# Tuning a minibinder against a bacterial KTSC domain-containing protein

The target, a bacterial KTSC domain-containing protein: MKEIESYKLGKVQVTISETEKENKLLVECFDGEYKSDFMVSKYEYENYRRLMNQRITRAFSGESDGD

The starting design, a 94-residue minibinder: GEVITREEPGHEIRRIRILRRAYDSLVKNGILDKLDVMVNVIDVDENGNPDILIVDLYVSEKGFRELMEIIRKIDPTVKVLLAPNARLMRFSKV

Co-folded model of the target and the binder:
Amino acid sequence: MKEIESYKLGKVQVTISETEKENKLLVECFDGEYKSDFMVSKYEYENYRRLMNQRITRAFSGESDGD
Amino acid sequence: GEVITREEPGHEIRRIRILRRAYDSLVKNGILDKLDVMVNVIDVDENGNPDILIVDLYVSEKGFRELMEIIRKIDPTVKVLLAPNARLMRFSKV
Repeated sequence: MKEIESYKLGKVQVTISETEKENKLLVECFDGEYKSDFMVSKYEYENYRRLMNQRITRAFSGESDGD
Repeated sequence: GEVITREEPGHEIRRIRILRRAYDSLVKNGILDKLDVMVNVIDVDENGNPDILIVDLYVSEKGFRELMEIIRKIDPTVKVLLAPNARLMRFSKV
């Protein structure tokens, strides 16, 4: 896999990599204690990055919001 | 390491088929700002632009009903699809 971007969201290190699937990217996240990864479409990465980053930030904050 | 999933009570993954322009309107107006969403695309044109998106939403039943009331006003063609067998982010302690 080829890394295309790396950045921080607060304490969370985010790394974006190409995958074998043409239209999918691997997102790897690490906050110093917990790690998580997931796949996103290239279209989402290119066009809806703000919402993707908000999802990551909420997930690592431990915030539980029913509505 | 330990593997955890951070799930919210009463929430499940829901899938919709929505016009791209309608989805973009939801994004622009901040309607999705507190929701966990994932955008899936089946086809794009040569410029990388789809007309229709498949979107997965992590919402409660009440939240979904309220959201769909808004969506149907801007995209009357929106359809609820069979939910994916997908999960939220999984965490591993290092």

The site on the target combines a helical surface (Tyr43, Glu44, Arg50, Leu51, Gln54, Arg55, Arg58, Ala59, Phe60), strand residues (Phe30, Lys35, Ser36, Phe38, Ser41) and loop residues (Glu33, Tyr34, Tyr48). All structures and outcomes here are computed predictions, and none has been checked by experiment. Each trial mutates the binder and is compared with the running best.

## 1. L32E + M38A

The binder's loop residue Leu32 rests on the target's Leu51, while Met38, in strand 2, grazes the target's Met39, Glu44 and Arg55. What does L32E + M38A do?

The modelled interface deteriorates, so the starting design stays. Glu32 forms a salt bridge with target Arg50 and Ala38 meets target Arg58, but the binder shifts. Losing two backbone hydrogen bonds to Arg58 may outweigh the gains.

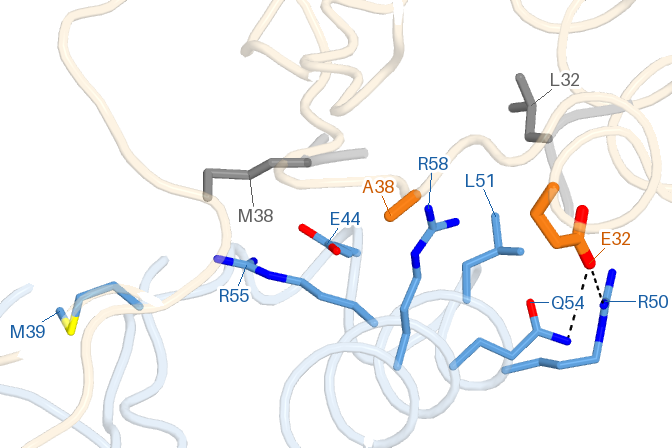
L32E + M38A near target Arg50, Leu51 and Arg58, with old side chains gray, new ones orange and target residues blue. In every panel, a dashed line is a polar contact in that particular model; some don't hold up in repeat predictions, and the text doesn't count them.

## 2. Y23F + F91V

In the binder, Tyr23 of helix 1 lies against target Tyr48, and loop residue Phe91 against target Tyr34, Ser36, Ala59 and Phe60. How does Y23F + F91V fare?

Predicted binding is stronger, and this becomes the running best. Phe23 adds contact with target Leu51, while Val91 keeps all its predecessor's partners but Ser36. Shedding a hydroxyl may suit the nonpolar Leu51, and valine seems large enough for its patch, though neither mutation can be credited alone.

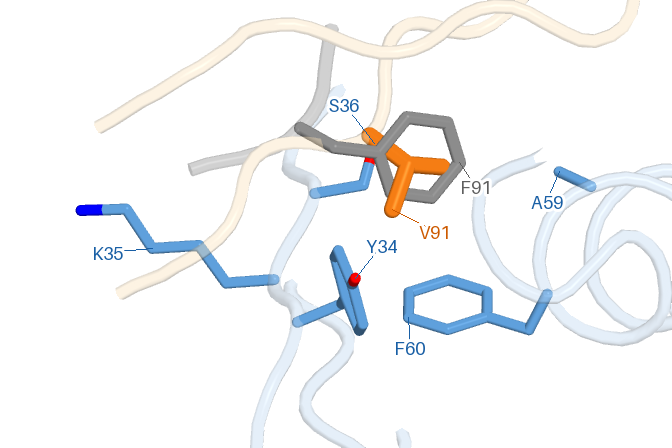
F91V beside target Tyr34, Ser36, Ala59 and Phe60.

## 3. P50E + L53M

The binder's loop residue Pro50 touches target Tyr43, and Leu53, in strand 3, touches both Tyr43 and Tyr48. What follows from P50E + L53M?

The pair is predicted to impair binding severely and is dropped. Glu50 finds no lasting partner, Met53 retains only Tyr48, and the binder moves. Both positions lose hold of Tyr43, whose ring probably prefers compact, nonpolar neighbours.

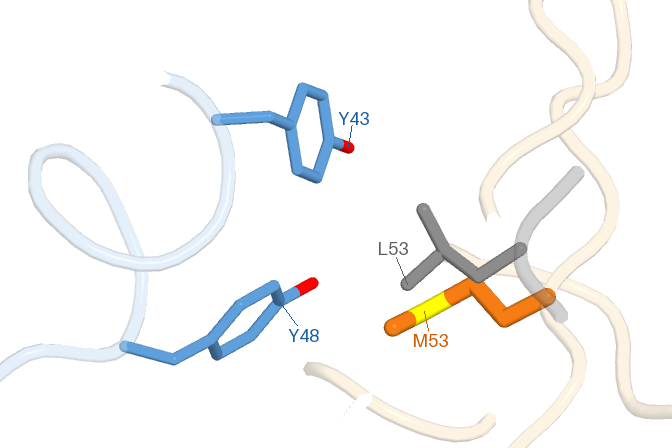
L53M with target Tyr43 and Tyr48.

## 4. V41G + M89P

Val41, in the binder's strand 2, contacts target Tyr43. Its loop residue Met89 reaches target Phe38, Arg55, Ile56, Ala59 and Phe60. What is the effect of V41G + M89P?

The change is predicted to stabilize the complex and joins the running best. Gly41 only brushes the target, and Pro89 keeps just Phe38 and Arg55. However, binder Val39 and Ile42 now pack against Tyr43, and Val39 gains a backbone hydrogen bond to target Ser41. Glycine may let the strand settle while proline stiffens the loop.

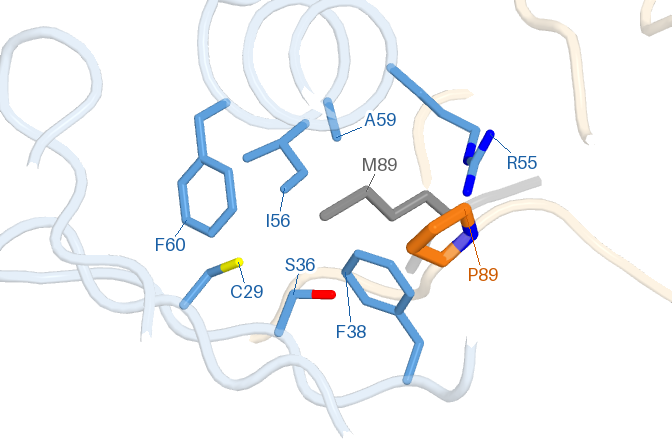
M89P among target Phe38, Arg55, Ile56, Ala59 and Phe60.

## 5. V27I + R90E

The binder's Val27, in helix 1, skims target Arg50 and Leu51, and its loop residue Arg90 makes a backbone hydrogen bond to target Ser36. Where does V27I + R90E lead?

The pair is predicted to be harmless, but brings no clear gain and is not kept. Ile27 reaches target Tyr48, and Glu90 preserves the Ser36 bond. A main-chain bond can survive a charge reversal, which probably explains the tolerance.

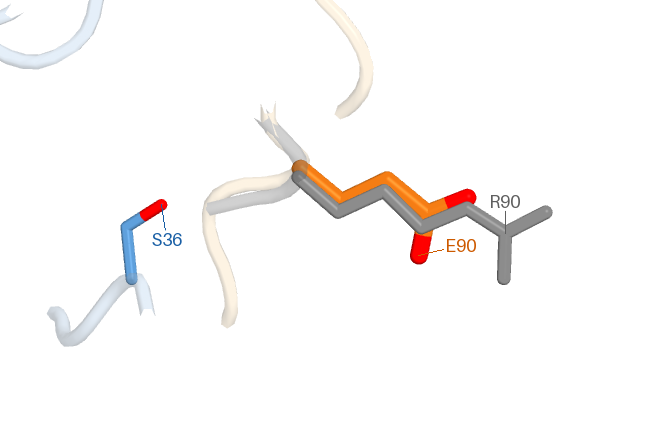
R90E next to target Ser36.

## 6. K34W + V91Q

The backbone of binder loop residue Lys34 hydrogen-bonds to target Arg58, while Val91 sits against target Tyr34, Ala59 and Phe60. How does the complex respond to K34W + V91Q?

Predicted binding is weaker, and the running best stands. Trp34 hardly reaches Arg58. Gln91 hydrogen-bonds to the Ala59 backbone and keeps Phe60 but loses Tyr34, suggesting that a polar amide suits this aromatic patch poorly.

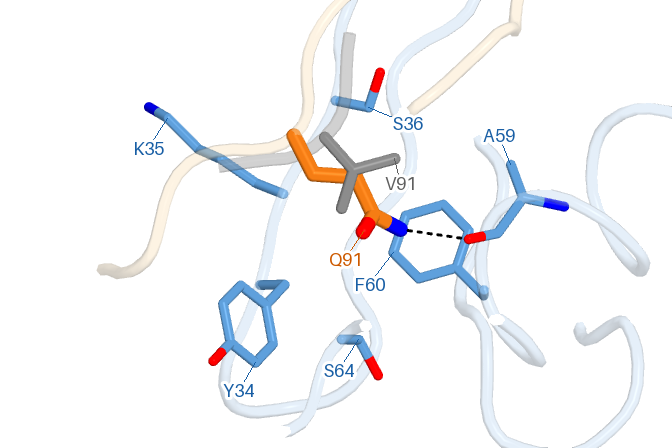
V91Q with target Tyr34, Ala59 and Phe60.

## 7. E8K + L53F

Glu8, in a binder loop, touches target Asp65, and binder Leu53 contacts the target's Tyr43 and Tyr48. What happens with E8K + L53F?

The modelled interface deteriorates, and both mutations are discarded. Lys8 lies against target Ser64, and Phe53 keeps both tyrosines. Binder Val39, though, loses target Ser41 and Tyr43, so the larger ring may displace the neighbouring strand.

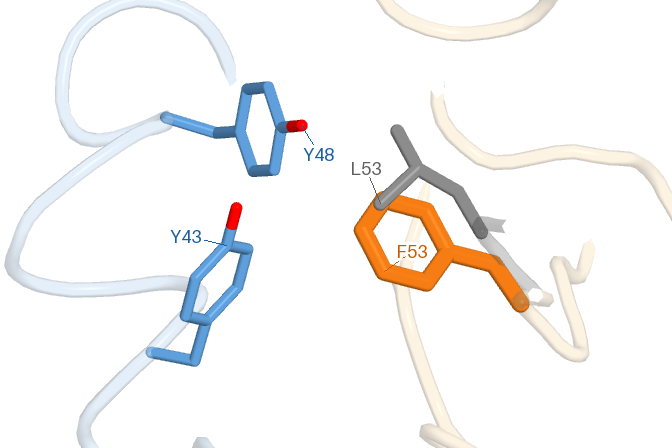
L53F alongside target Tyr43 and Tyr48.

## 8. R6V + K93M

Of these two binder loop residues, Arg6 lightly touches target Arg58 and Gly62 to Ser64, while Lys93 lies along target Tyr34 and forms a salt bridge with Glu33. What does R6V + K93M bring?

It is predicted to be harmful and is set aside. Val6 packs against target Arg58 and Ala59, but Met93 holds only Tyr34. Methionine mimics lysine's hydrocarbon stem without its charge, so the missing salt bridge is a plausible cause.

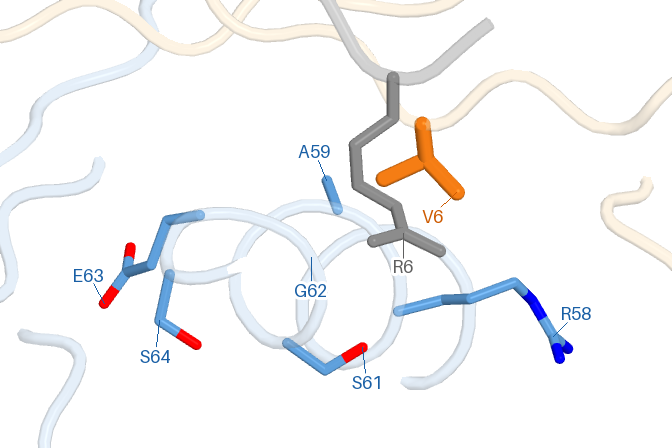
R6V near target Arg58, Ala59 and Gly62 to Ser64.

## 9. H11T + I42L

The binder's loop residue His11 has no persistent partner, and Ile42, in strand 2, leans on target Tyr43. How does H11T + I42L turn out?

It is predicted to destabilize the complex and is not adopted. Thr11 remains unengaged and Leu42 still meets Tyr43, so the local contacts do not explain the result. Elsewhere, binder Ile4 and Asp33 lose target Tyr34 and Gln54, respectively.

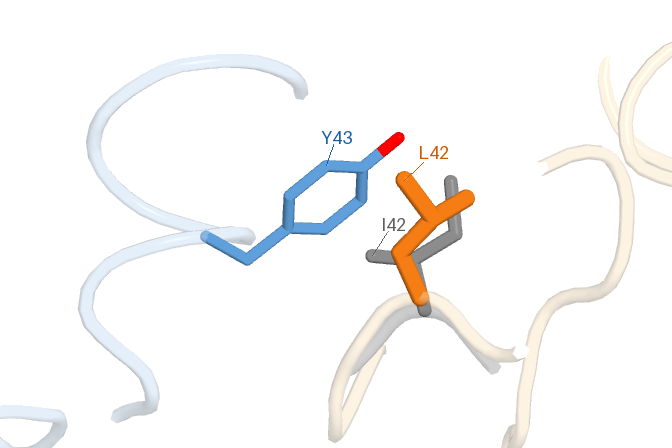
I42L against target Tyr43.

## 10. V39Y + N40T

In the binder's strand 2, Val39 makes backbone hydrogen bonds to target Ser41 and Glu44 and packs against Tyr43, Glu44 and Tyr48. Binder Asn40 just grazes Ser41. What comes of V39Y + N40T?

Predicted binding is far weaker, leaving the running best in place. Thr40 picks up target Ser41 and Tyr48, but Tyr39 merely brushes target Lys24 and Glu44. Tyrosine probably cannot fit the niche that valine fills.

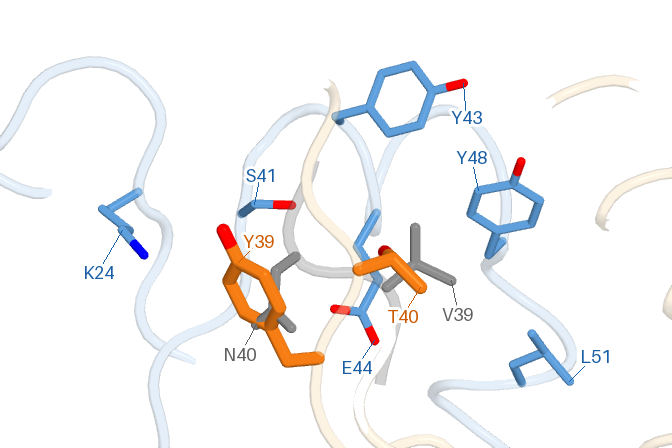
V39Y + N40T among target Lys24, Ser41, Tyr43, Glu44 and Tyr48.

## 11. R6K + V37R

Binder Arg6 makes only glancing contacts around target Arg58, while Val37, in strand 2, hydrogen-bonds through its backbone to target Arg55. What results from R6K + V37R?

The pair is predicted to be very harmful and is rejected. No reliable binding arrangement emerges, so new contacts cannot be assigned. One possibility is that Arg37 is repelled by the target's Arg55 and Arg58.

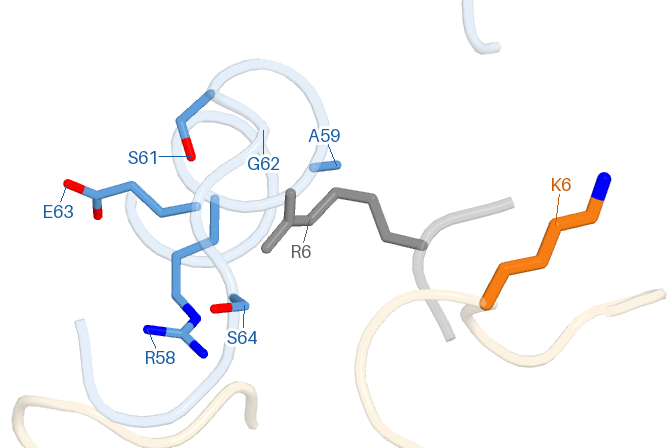
R6K laid onto the earlier design's pose, near target Arg58 and Gly62 to Ser64.

## 12. V39N + V91I

Binder Val39 engages target Ser41, Tyr43, Glu44 and Tyr48, and binder Val91 contacts target Tyr34, Ala59 and Phe60. How does V39N + V91I compare?

Predicted binding is much weaker, and both valines stay. The binder's placement is too uncertain to read contacts. Polar asparagine between tyrosine rings is the likelier culprit, given that position 91 has accommodated phenylalanine, but isoleucine is not cleared.

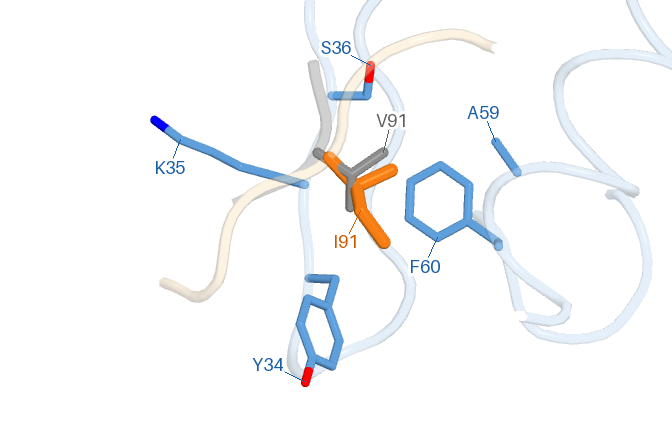
V91I with target Tyr34, Ala59 and Phe60.

## 13. D36F + S92A

The binder's loop residue Asp36 forms a salt bridge with target Arg58, and its Ser92 pairs backbone to backbone with target Lys35. What does D36F + S92A do?

The modelled interface deteriorates sharply, so neither is retained. Ala92 keeps the backbone bond, but Phe36 trades the salt bridge for packing on target Arg55. Binder Asp33 also loses its bridge to target Arg50. This arginine-rich face probably needs acidic partners.

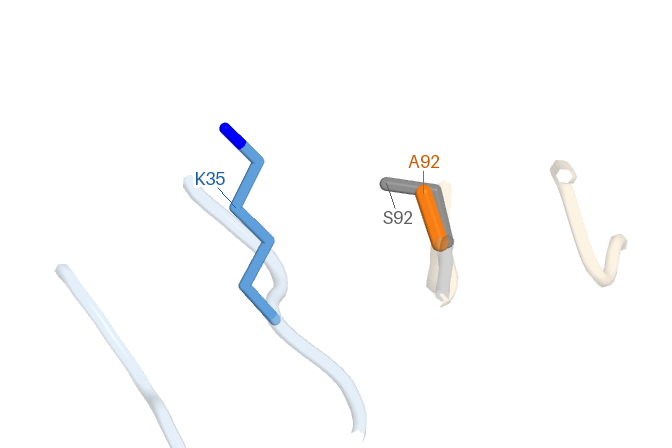
S92A beside target Lys35.

## 14. F23M + D36H

Binder Phe23 spans target Tyr48 and Leu51 from helix 1, while binder Asp36 pairs with target Arg58. What is expected of F23M + D36H?

It is predicted to impair binding and goes no further. Met23 holds only Tyr48, and His36 rests on target Arg55 without a salt bridge. Reduced nonpolar coverage and the lost negative charge could both contribute.

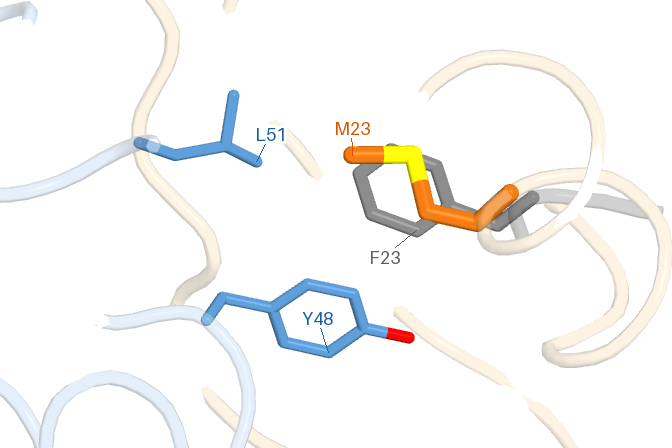
F23M with target Tyr48 and Leu51.

## 15. I4V + N40D

Ile4, in a binder loop, packs against target Tyr34, and binder Asn40 faintly touches target Ser41. What difference does I4V + N40D make?

Predicted binding is essentially unchanged, and the running best remains. Val4 scarcely reaches Tyr34, whereas Asp40 gains a salt bridge with target Lys24 and a backbone bond to Ser41. Binder Asp33 loses its bridge to target Arg50, so gains and losses may cancel.

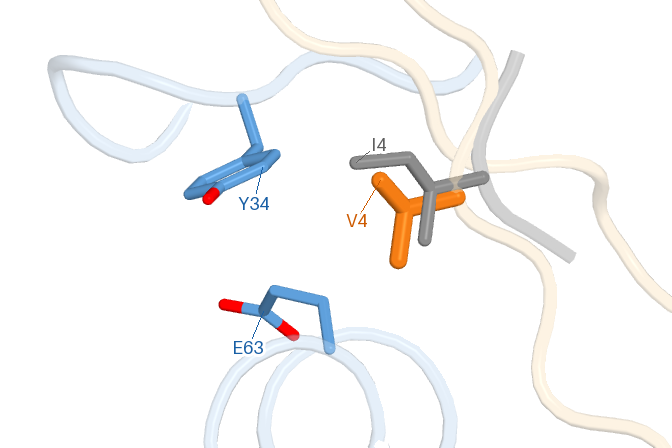
I4V near target Tyr34 and Glu63.

## 16. D36P + I42V

Binder Asp36 is bridged to target Arg58, and binder Ile42 sits on target Tyr43. How does D36P + I42V fare?

The pair is predicted to destabilize the complex and is left out. Val42 keeps Tyr43, but Pro36 only skims target Arg55 and Arg58. As with phenylalanine and histidine here, the lost salt bridge is the likely cost.

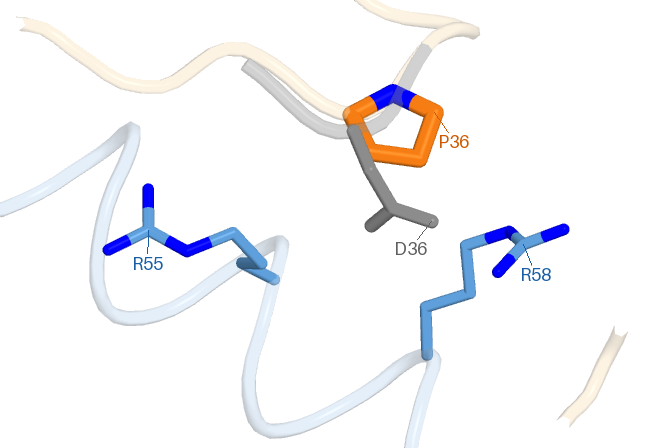
D36P near target Arg55 and Arg58.

## What this target wants

The overall best comes from trial 4 and carries Y23F + F91V and V41G + M89P. Its modelled interface is confidently placed and much improved over the start.

Its sequence: GEVITREEPGHEIRRIRILRRAFDSLVKNGILDKLDVMVNGIDVDENGNPDILIVDLYVSEKGFRELMEIIRKIDPTVKVLLAPNARLPRVSKV

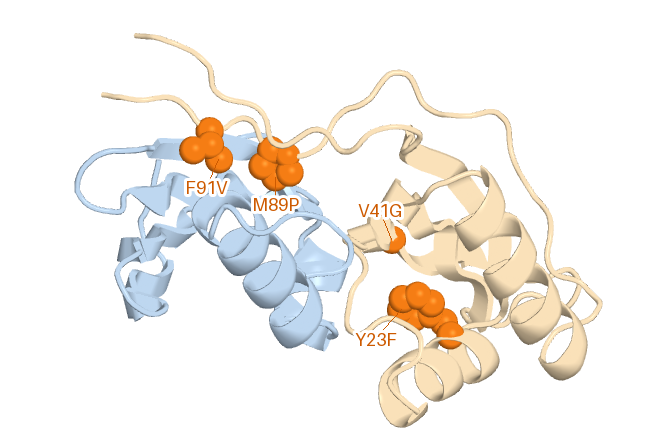
The final complex, with the target pale blue, the binder pale orange and side chains that differ from the start as orange spheres.

Because every trial pairs two mutations, single-position preferences are inferences. Around the target's Tyr43, Tyr48 and Leu51, the predictions favor closely fitting nonpolar binder residues: Phe23, Val39, Ile42 and Leu53, with glycine at 41. Facing the target's Arg50 and Arg58, they favor the acidic Asp33 and Asp36.

Along the binder's tail, they favor Pro89 against target Phe38, a nonpolar Val91 against target Tyr34, Ala59 and Phe60, and a positive Lys93 opposite target Glu33. Binder positions 90, 92 and 94 supply backbone hydrogen bonds, and 90 tolerates either charge.

The predictions argue against bulky or polar replacements at binder position 39, a polar side chain at 91, arginine at 37, and removing the charge at 36 or 93.